Side-chain substitutions in a minibinder against UPF0235 protein F2790_03570

Target, the Actinomycetes UPF0235 protein F2790_03570 or a domain of it: MPRTSLLTTNPESLGTSPASAVRITVHVHPGSKSPGVGGSYDGQLIVRVRERAVDGSATDAVTASLATAFSVTQRSVVCIRGAISRTKTFEIEGDDITLGAALAQLLQ

Starting minibinder, 77 residues: QNFDESDETESIFGRLVKKLRRALKEGNPKRAKKILEVLFPMERAMASFLSKEELRRIEKLLKPLVKEYKKLVKENQ

The predicted pose of the binder on its target:
Amino acid sequence: MPRTSLLTTNPESLGTSPASAVRITVHVHPGSKSPGVGGSYDGQLIVRVRERAVDGSATDAVTASLATAFSVTQRSVVCIRGAISRTKTFEIEGDDITLGAALAQLLQ
Amino acid sequence: QNFDESDETESIFGRLVKKLRRALKEGNPKRAKKILEVLFPMERAMASFLSKEELRRIEKLLKPLVKEYKKLVKENQ
């Protein structure tokens, strides 16, 4: 089961998924002097990070930024695709209506 | 081959539309209103990167649901 195996790969989501988790694809701008979350590129939420590479440290920075922007804990935010890519997909646990409202504001 | 775009991974927009339909069927105008208050700003944000055809499809999808919502609100006044 491909979606179930993802949950078993991340123990923090093991018992609490998935009716309340949404997937969001982001476009990462590395090496930014103005880190933050907001705007869209090709339908993807833009995340700007200070890290110059899109490696594991950038993924950690994006995770923290998304947690802040969506007002959730970092444990609720998991990179599920694109760990070494500018295009990353995250799964975010939370209430659908609340997360949707935050996403709509951030995409402006 | 890549099946990561399967229907098992609902978009947030699609999931909220499904919840809106359920709230309307159950006659719950307060929940339907909450969901619409998210869907309209989301559609507006998506207008900056969606084609006119995609936006027209979204409008065709939402228009009858908004009409059902308004009817439900009148019935509960």

The site combined a target helix bearing D96, I97, G100, A101, A104 and L107 with a strand around V22 and a patch at S40 and G43. The binder approached it with I12, R15, L16 and K19 on its first helix, I35, V38, M42 and A45 on its second, and F49 in the following loop. All structures and outcomes described here were computed, and none was checked by experiment.

1. R31K, in the binder's second helix, ranked about the same as the starting design and was not kept. Arginine had only grazed the target's I97, while lysine made no lasting contact and the binder shifted. The positive charge was conserved, and there was apparently little to lose.

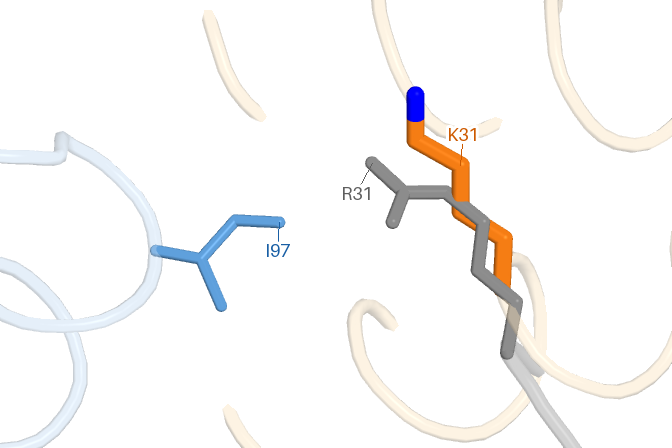
R31K near the target's I97, with the old side chain in gray, the new one in orange and target residues in blue. These views use one predicted model apiece and draw its polar contacts as dashes; the discussion ignores those that don't recur across predictions.

2. L16G, P41G and F49Q together made predicted binding far weaker than at the start. L16 had rested against the target's D96 and I97, P41 had brushed its A104, and F49 had covered its S40 and G43. The variant could not be placed reliably. Lost hydrophobic surface and flexible glycines in two helices were plausible causes, but could not be separated.

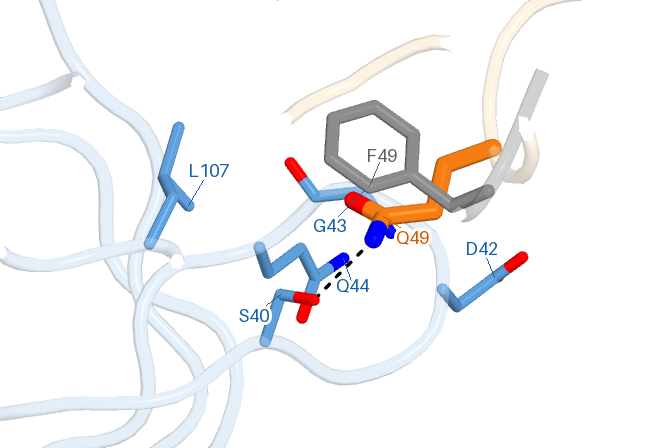
F49Q beside the target's S40, G43 and L107.

3. R15E, in the first helix, ranked far worse than the starting design. Arginine had formed a salt bridge with the target's D96 and hydrogen bonds to the target backbone at A19 and A21. Glutamate could supply neither and brought a negative charge toward D96. The binder shifted and its I12 left the target's G100. New contacts from its E8 to the target's R23 and I24 evidently did not compensate.

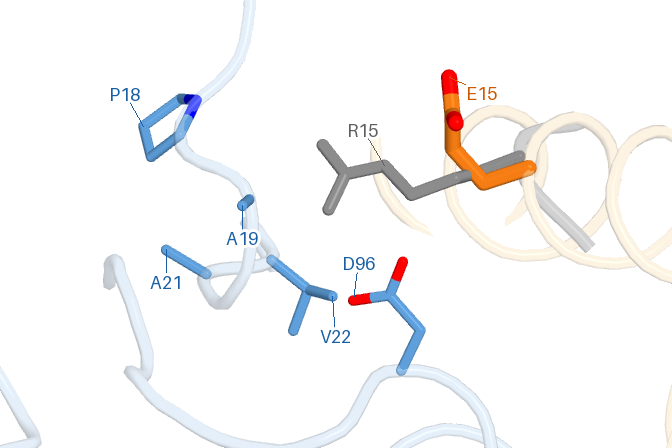
R15E with the target's A19, A21 and D96.

4. With E5A, in the N-terminal loop, the binder was predicted to bind better, and this became the best design so far. Neither glutamate nor alanine touched the target steadily, so direct contacts did not explain the gain. The binder did settle differently, suggesting an indirect effect of removing the charged side chain.

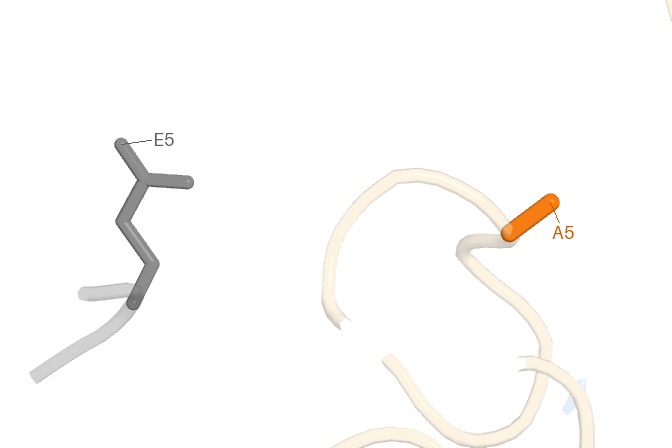
E5A, with the old binder laid onto the new pose and no target residue close enough to draw.

5. K34A, in the second helix, left predicted binding about level with the E5A design and was not kept. Lysine and alanine both just skimmed the target's I97, so the long, charged side chain seemed to contribute little.

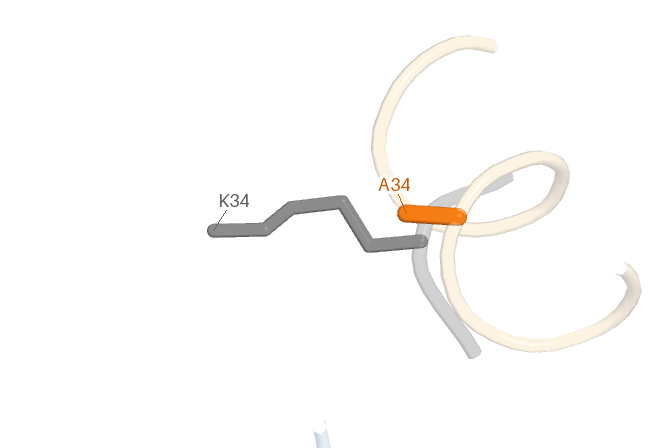
K34A, with no target residue close enough to draw.

6. V38L was strongly disfavored by the calculation. In the best design so far, this second-helix valine had nestled against the target's I97, G100 and A101; with leucine, no dependable arrangement of the complex emerged. Glycine and alanine let a neighboring helix approach closely, and the longer leucine probably did not fit the gap.

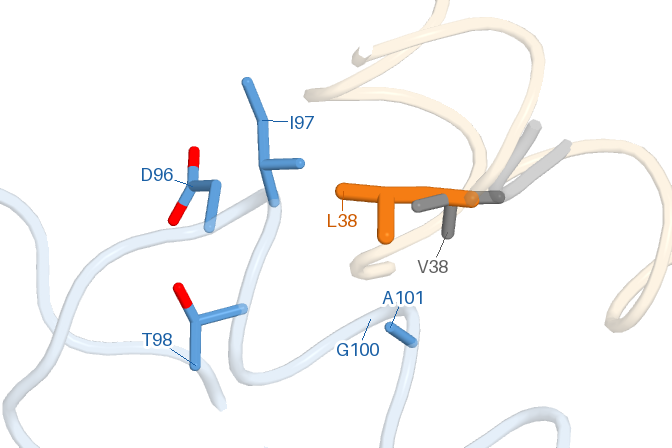
V38L laid onto the earlier design's pose, facing the target's I97, G100 and A101.

7. The design combining F3G, L16V and K19D ranked worse than the best design so far. Glycine lost the contacts that F3, in the N-terminal loop, had made with the target's L103 and L107. Valine still reached the target's D96 but no longer I97, and aspartate replaced a salt bridge to D96 with a like charge. Any of these could have hurt, although the repositioned binder gained a backbone hydrogen bond from E10 to the target's R23 and contacts from R15 to the target's V22 and D96.

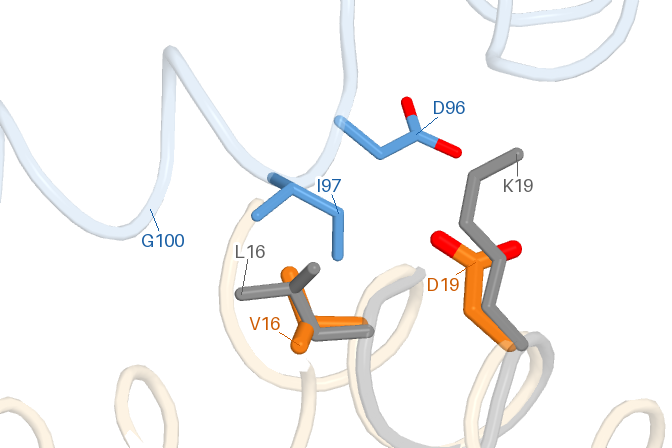
L16V and K19D near the target's D96, I97 and G100, with the old binder laid onto the new pose.

8. K34E made no appreciable difference to the ranking and was set aside. Glutamate, like lysine, had only glancing contact with the target's I97. Since the charge could be either removed or reversed, this position appeared peripheral.

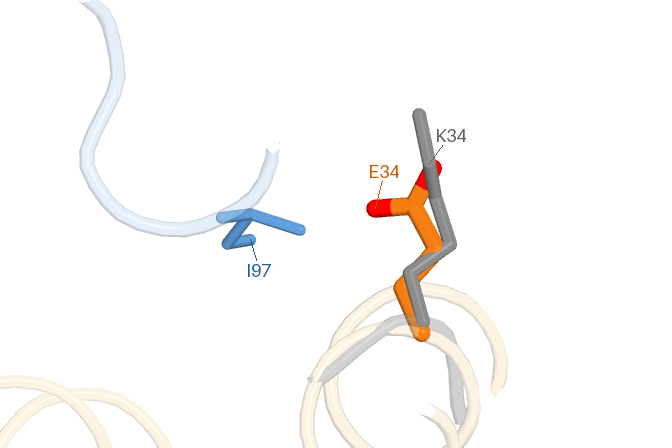
K34E beside the target's I97.

9. P41V, in the second helix, was predicted to bind far worse. Valine sat against the target's A104, which proline had only brushed, and the binder's K34 and M42 gained contact with the target's I97 and A104, respectively. These additions did not explain the loss. A branched side chain may have been awkward so near the target helix; in any case, more contact did not mean a better design.

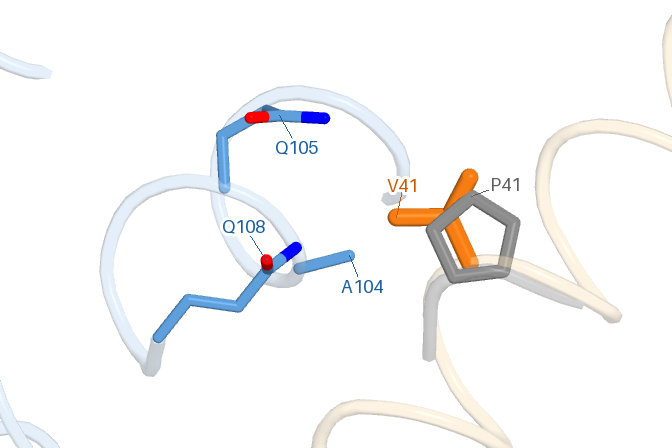
P41V with the target's A104, Q105 and Q108.

10. I12L, P41A and I58V together made predicted binding stronger, and all three joined E5A in the best design so far. Leucine kept position 12 against the target's V22 but exchanged contact with G100 for D96. Alanine, like proline, grazed the target's A104, while position 58, in the third helix, had no steady target contact before or after. The binder's N2 gained a hydrogen bond to the target backbone at R23 and its A45 reached A104, although its K19 lost the salt bridge to D96. No substitution could be credited individually.

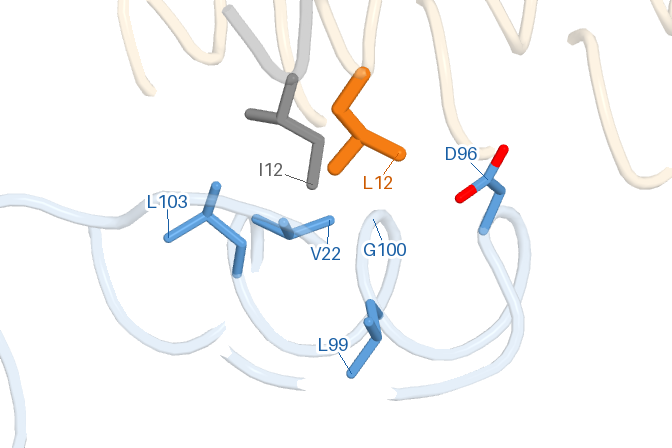
I12L among the target's V22, D96, L99 and G100.

11. A45V, in the second helix, ranked worse than this new best design. Alanine had fitted against the target's A104 and L107, whereas valine held only L107, suggesting that the extra bulk disturbed a close fit. The binder's N2 lost its hydrogen bond to the target's R23, and the return of the binder's K19 salt bridge did not offset the changes.

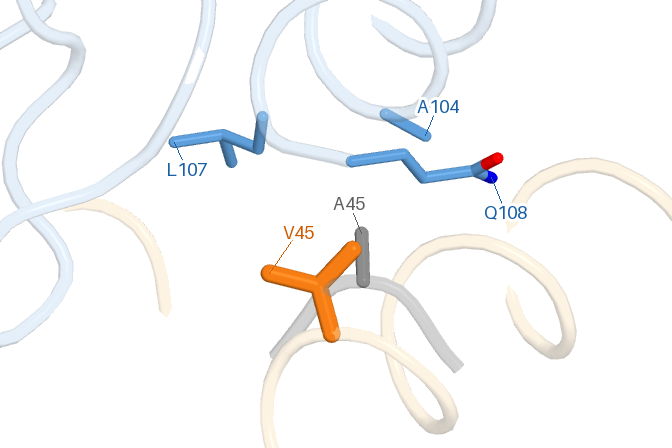
A45V facing the target's A104, L107 and Q108.

12. Combining L16I, A41R and A45D gave far weaker predicted binding. The original residues had faced the target helix from D96 to L107, and the variant had no reliable placement. A long arginine and a charged aspartate, replacing alanines opposite the target's nonpolar A104 and L107, were plausible mismatches, though this design alone could not apportion the loss.

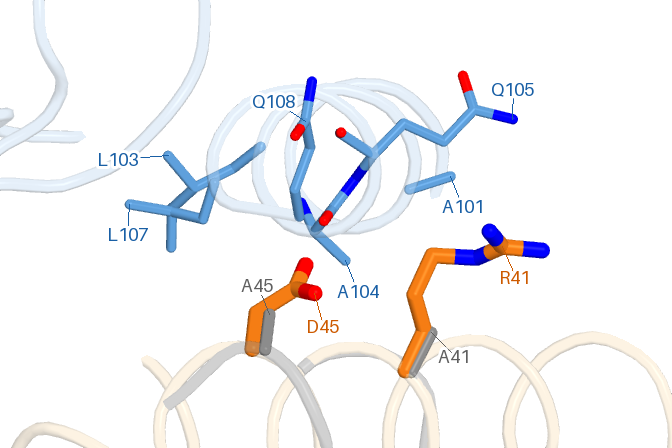
A45D and A41R laid onto the earlier design's pose, near the target's A101, A104 and L107.

13. R15P was heavily disfavored by the calculation. Arginine had hydrogen-bonded to the target backbone at A21 and lain against the target's D96, forming a salt bridge. With proline, the binder's position became uncertain. Proline could replace neither polar interaction and may also have distorted the first helix.

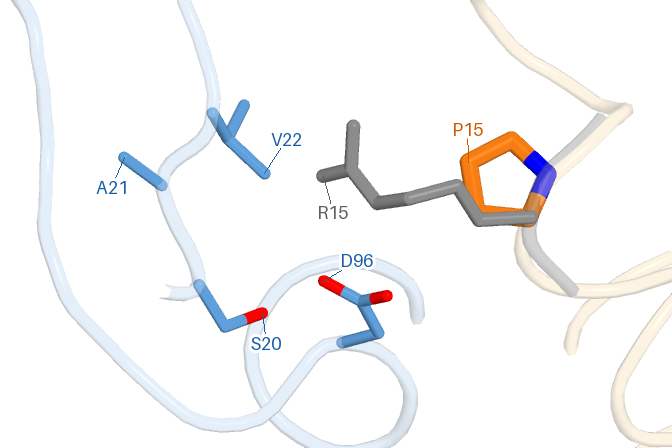
R15P laid onto the earlier design's pose, near the target's A21, V22 and D96.

14. P29I, in the second helix, ranked on a par with the best design so far and was not carried forward. The binder shifted, but neither residue engaged the target steadily, so the added hydrophobic surface apparently found no partner there.

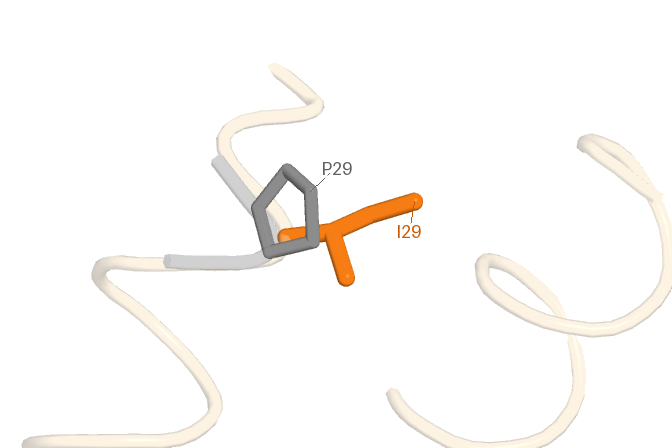
P29I, with no target residue near enough to show.

15. L16I on its own left predicted binding essentially unchanged, and leucine was retained. Isoleucine preserved the contacts with the target's D96 and I97, while the binder's L12 and K19 picked up the target's L99 and I97, respectively. This tolerance pointed to A41R, A45D or both as the likely source of the loss in design 12.

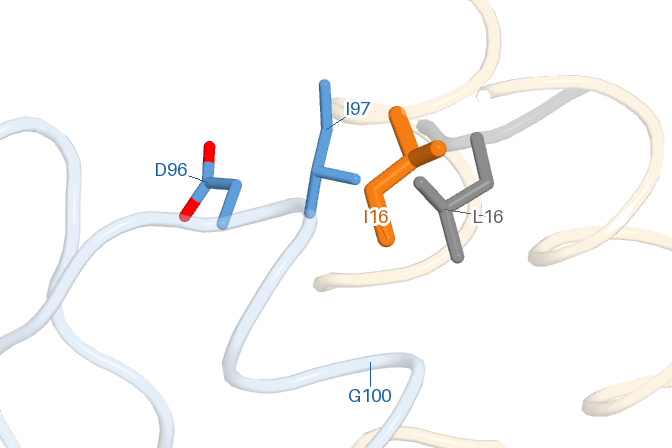
L16I against the target's D96, I97 and G100.

16. The design carrying L12K, R31K and F49Q was predicted to bind far worse. It yielded no trustworthy model of the complex. Lysine put a charge where leucine had met the target's V22 and D96, and glutamine removed the ring that had covered the target's S40 and G43. These were likelier causes than R31K, which lay at the fringe near the target's I97 and had been neutral in the starting design.

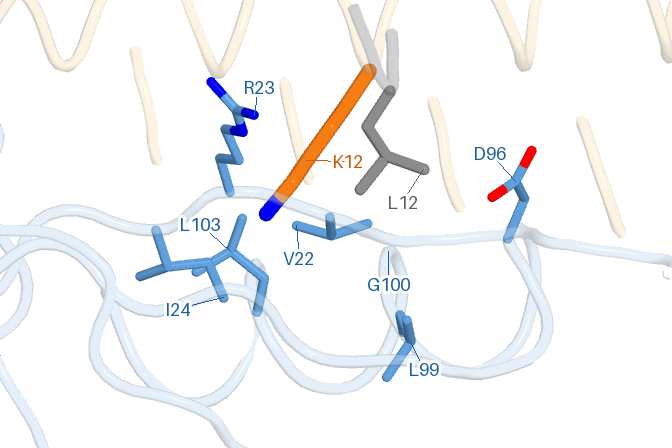
L12K laid onto the earlier design's pose, among the target's V22, D96 and L99.

17. A45L ranked far below the best design so far. Like valine, leucine kept contact with the target's L107 but lost A104, and this time the binder shifted. Both replacements were nonpolar and the larger fared worse, which suggested a limit on size.

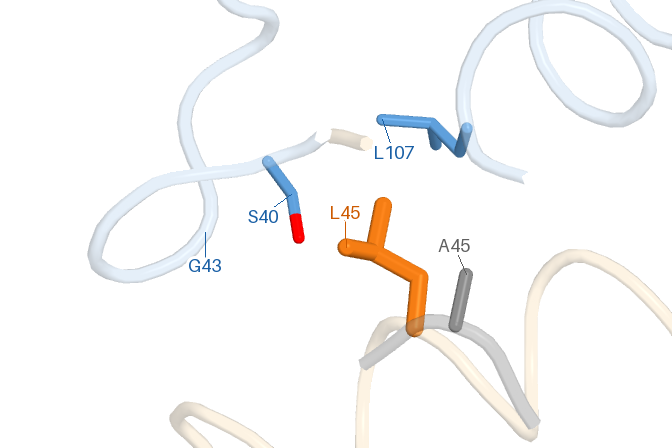
A45L near the target's S40, G43 and L107, with the old binder laid onto the new pose.

18. With F49A, predicted binding was far weaker. The loop phenylalanine had lain over the target's S40 and G43, whereas alanine scarcely reached the target's D42 and G43. The binder's N2 also lost its hydrogen bond, while its K19 regained the salt bridge. Glycine leaves backbone exposed for a flat ring to rest on, and a methyl group was probably too small to take the ring's place.

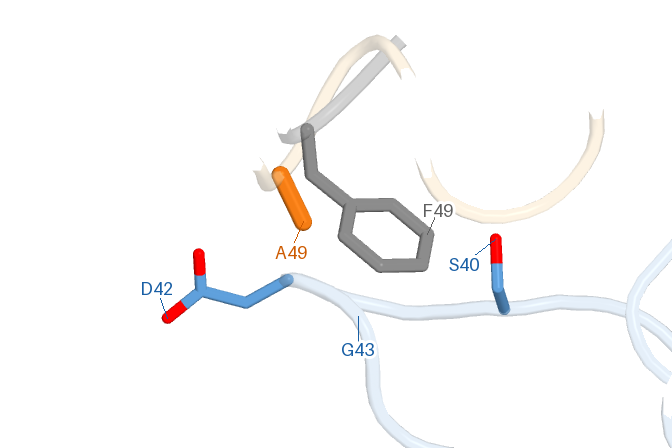
F49A beside the target's S40, D42 and G43.

The best design overall was design 10, which carried E5A, I12L, P41A and I58V. It ranked better than the start, and its interface was predicted with confidence.

Final sequence: QNFDASDETESLFGRLVKKLRRALKEGNPKRAKKILEVLFAMERAMASFLSKEELRRVEKLLKPLVKEYKKLVKENQ

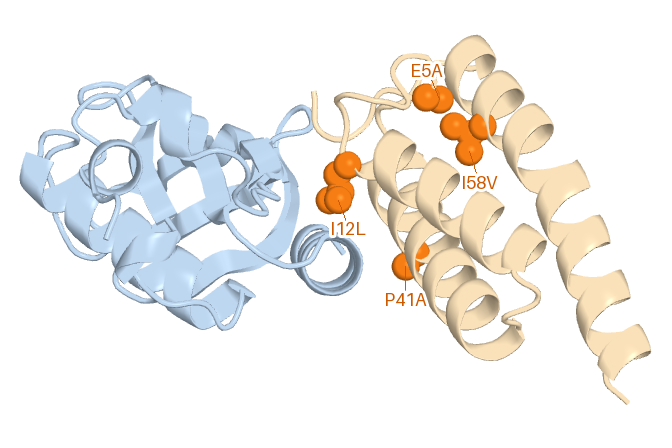
The final complex, with the target in pale blue, the binder in pale orange and the side chains changed by E5A, I12L, P41A and I58V as orange spheres.

On the binder's first helix, the predictions favored arginine at position 15, which engaged both the target's D96 and its backbone at A21. Aliphatic residues flanked it: leucine at 12 against the target's V22, and leucine or isoleucine at 16 against the target's D96 and I97. The binder's K19 also touched D96, though its salt bridge was absent from the best design. In the N-terminal loop, N2 hydrogen-bonded to the target backbone at R23, and alanine was preferred to glutamate at 5 for reasons the contacts did not reveal.

On the second helix, the predictions favored compact nonpolar residues opposite the target's G100, A101, A104 and L107: valine at 38, alanine or proline at 41, and alanine at 45. The binder's I35 and M46, never varied, met the target's I97 and L107, and phenylalanine at 49 covered the target's S40 and G43. Binder positions 29, 31 and 34 tolerated the single substitutions tried. The changes to avoid, by these predictions, were glutamate or proline at 15, leucine at 38, valine at 41, added bulk at 45 and loss of the ring at 49.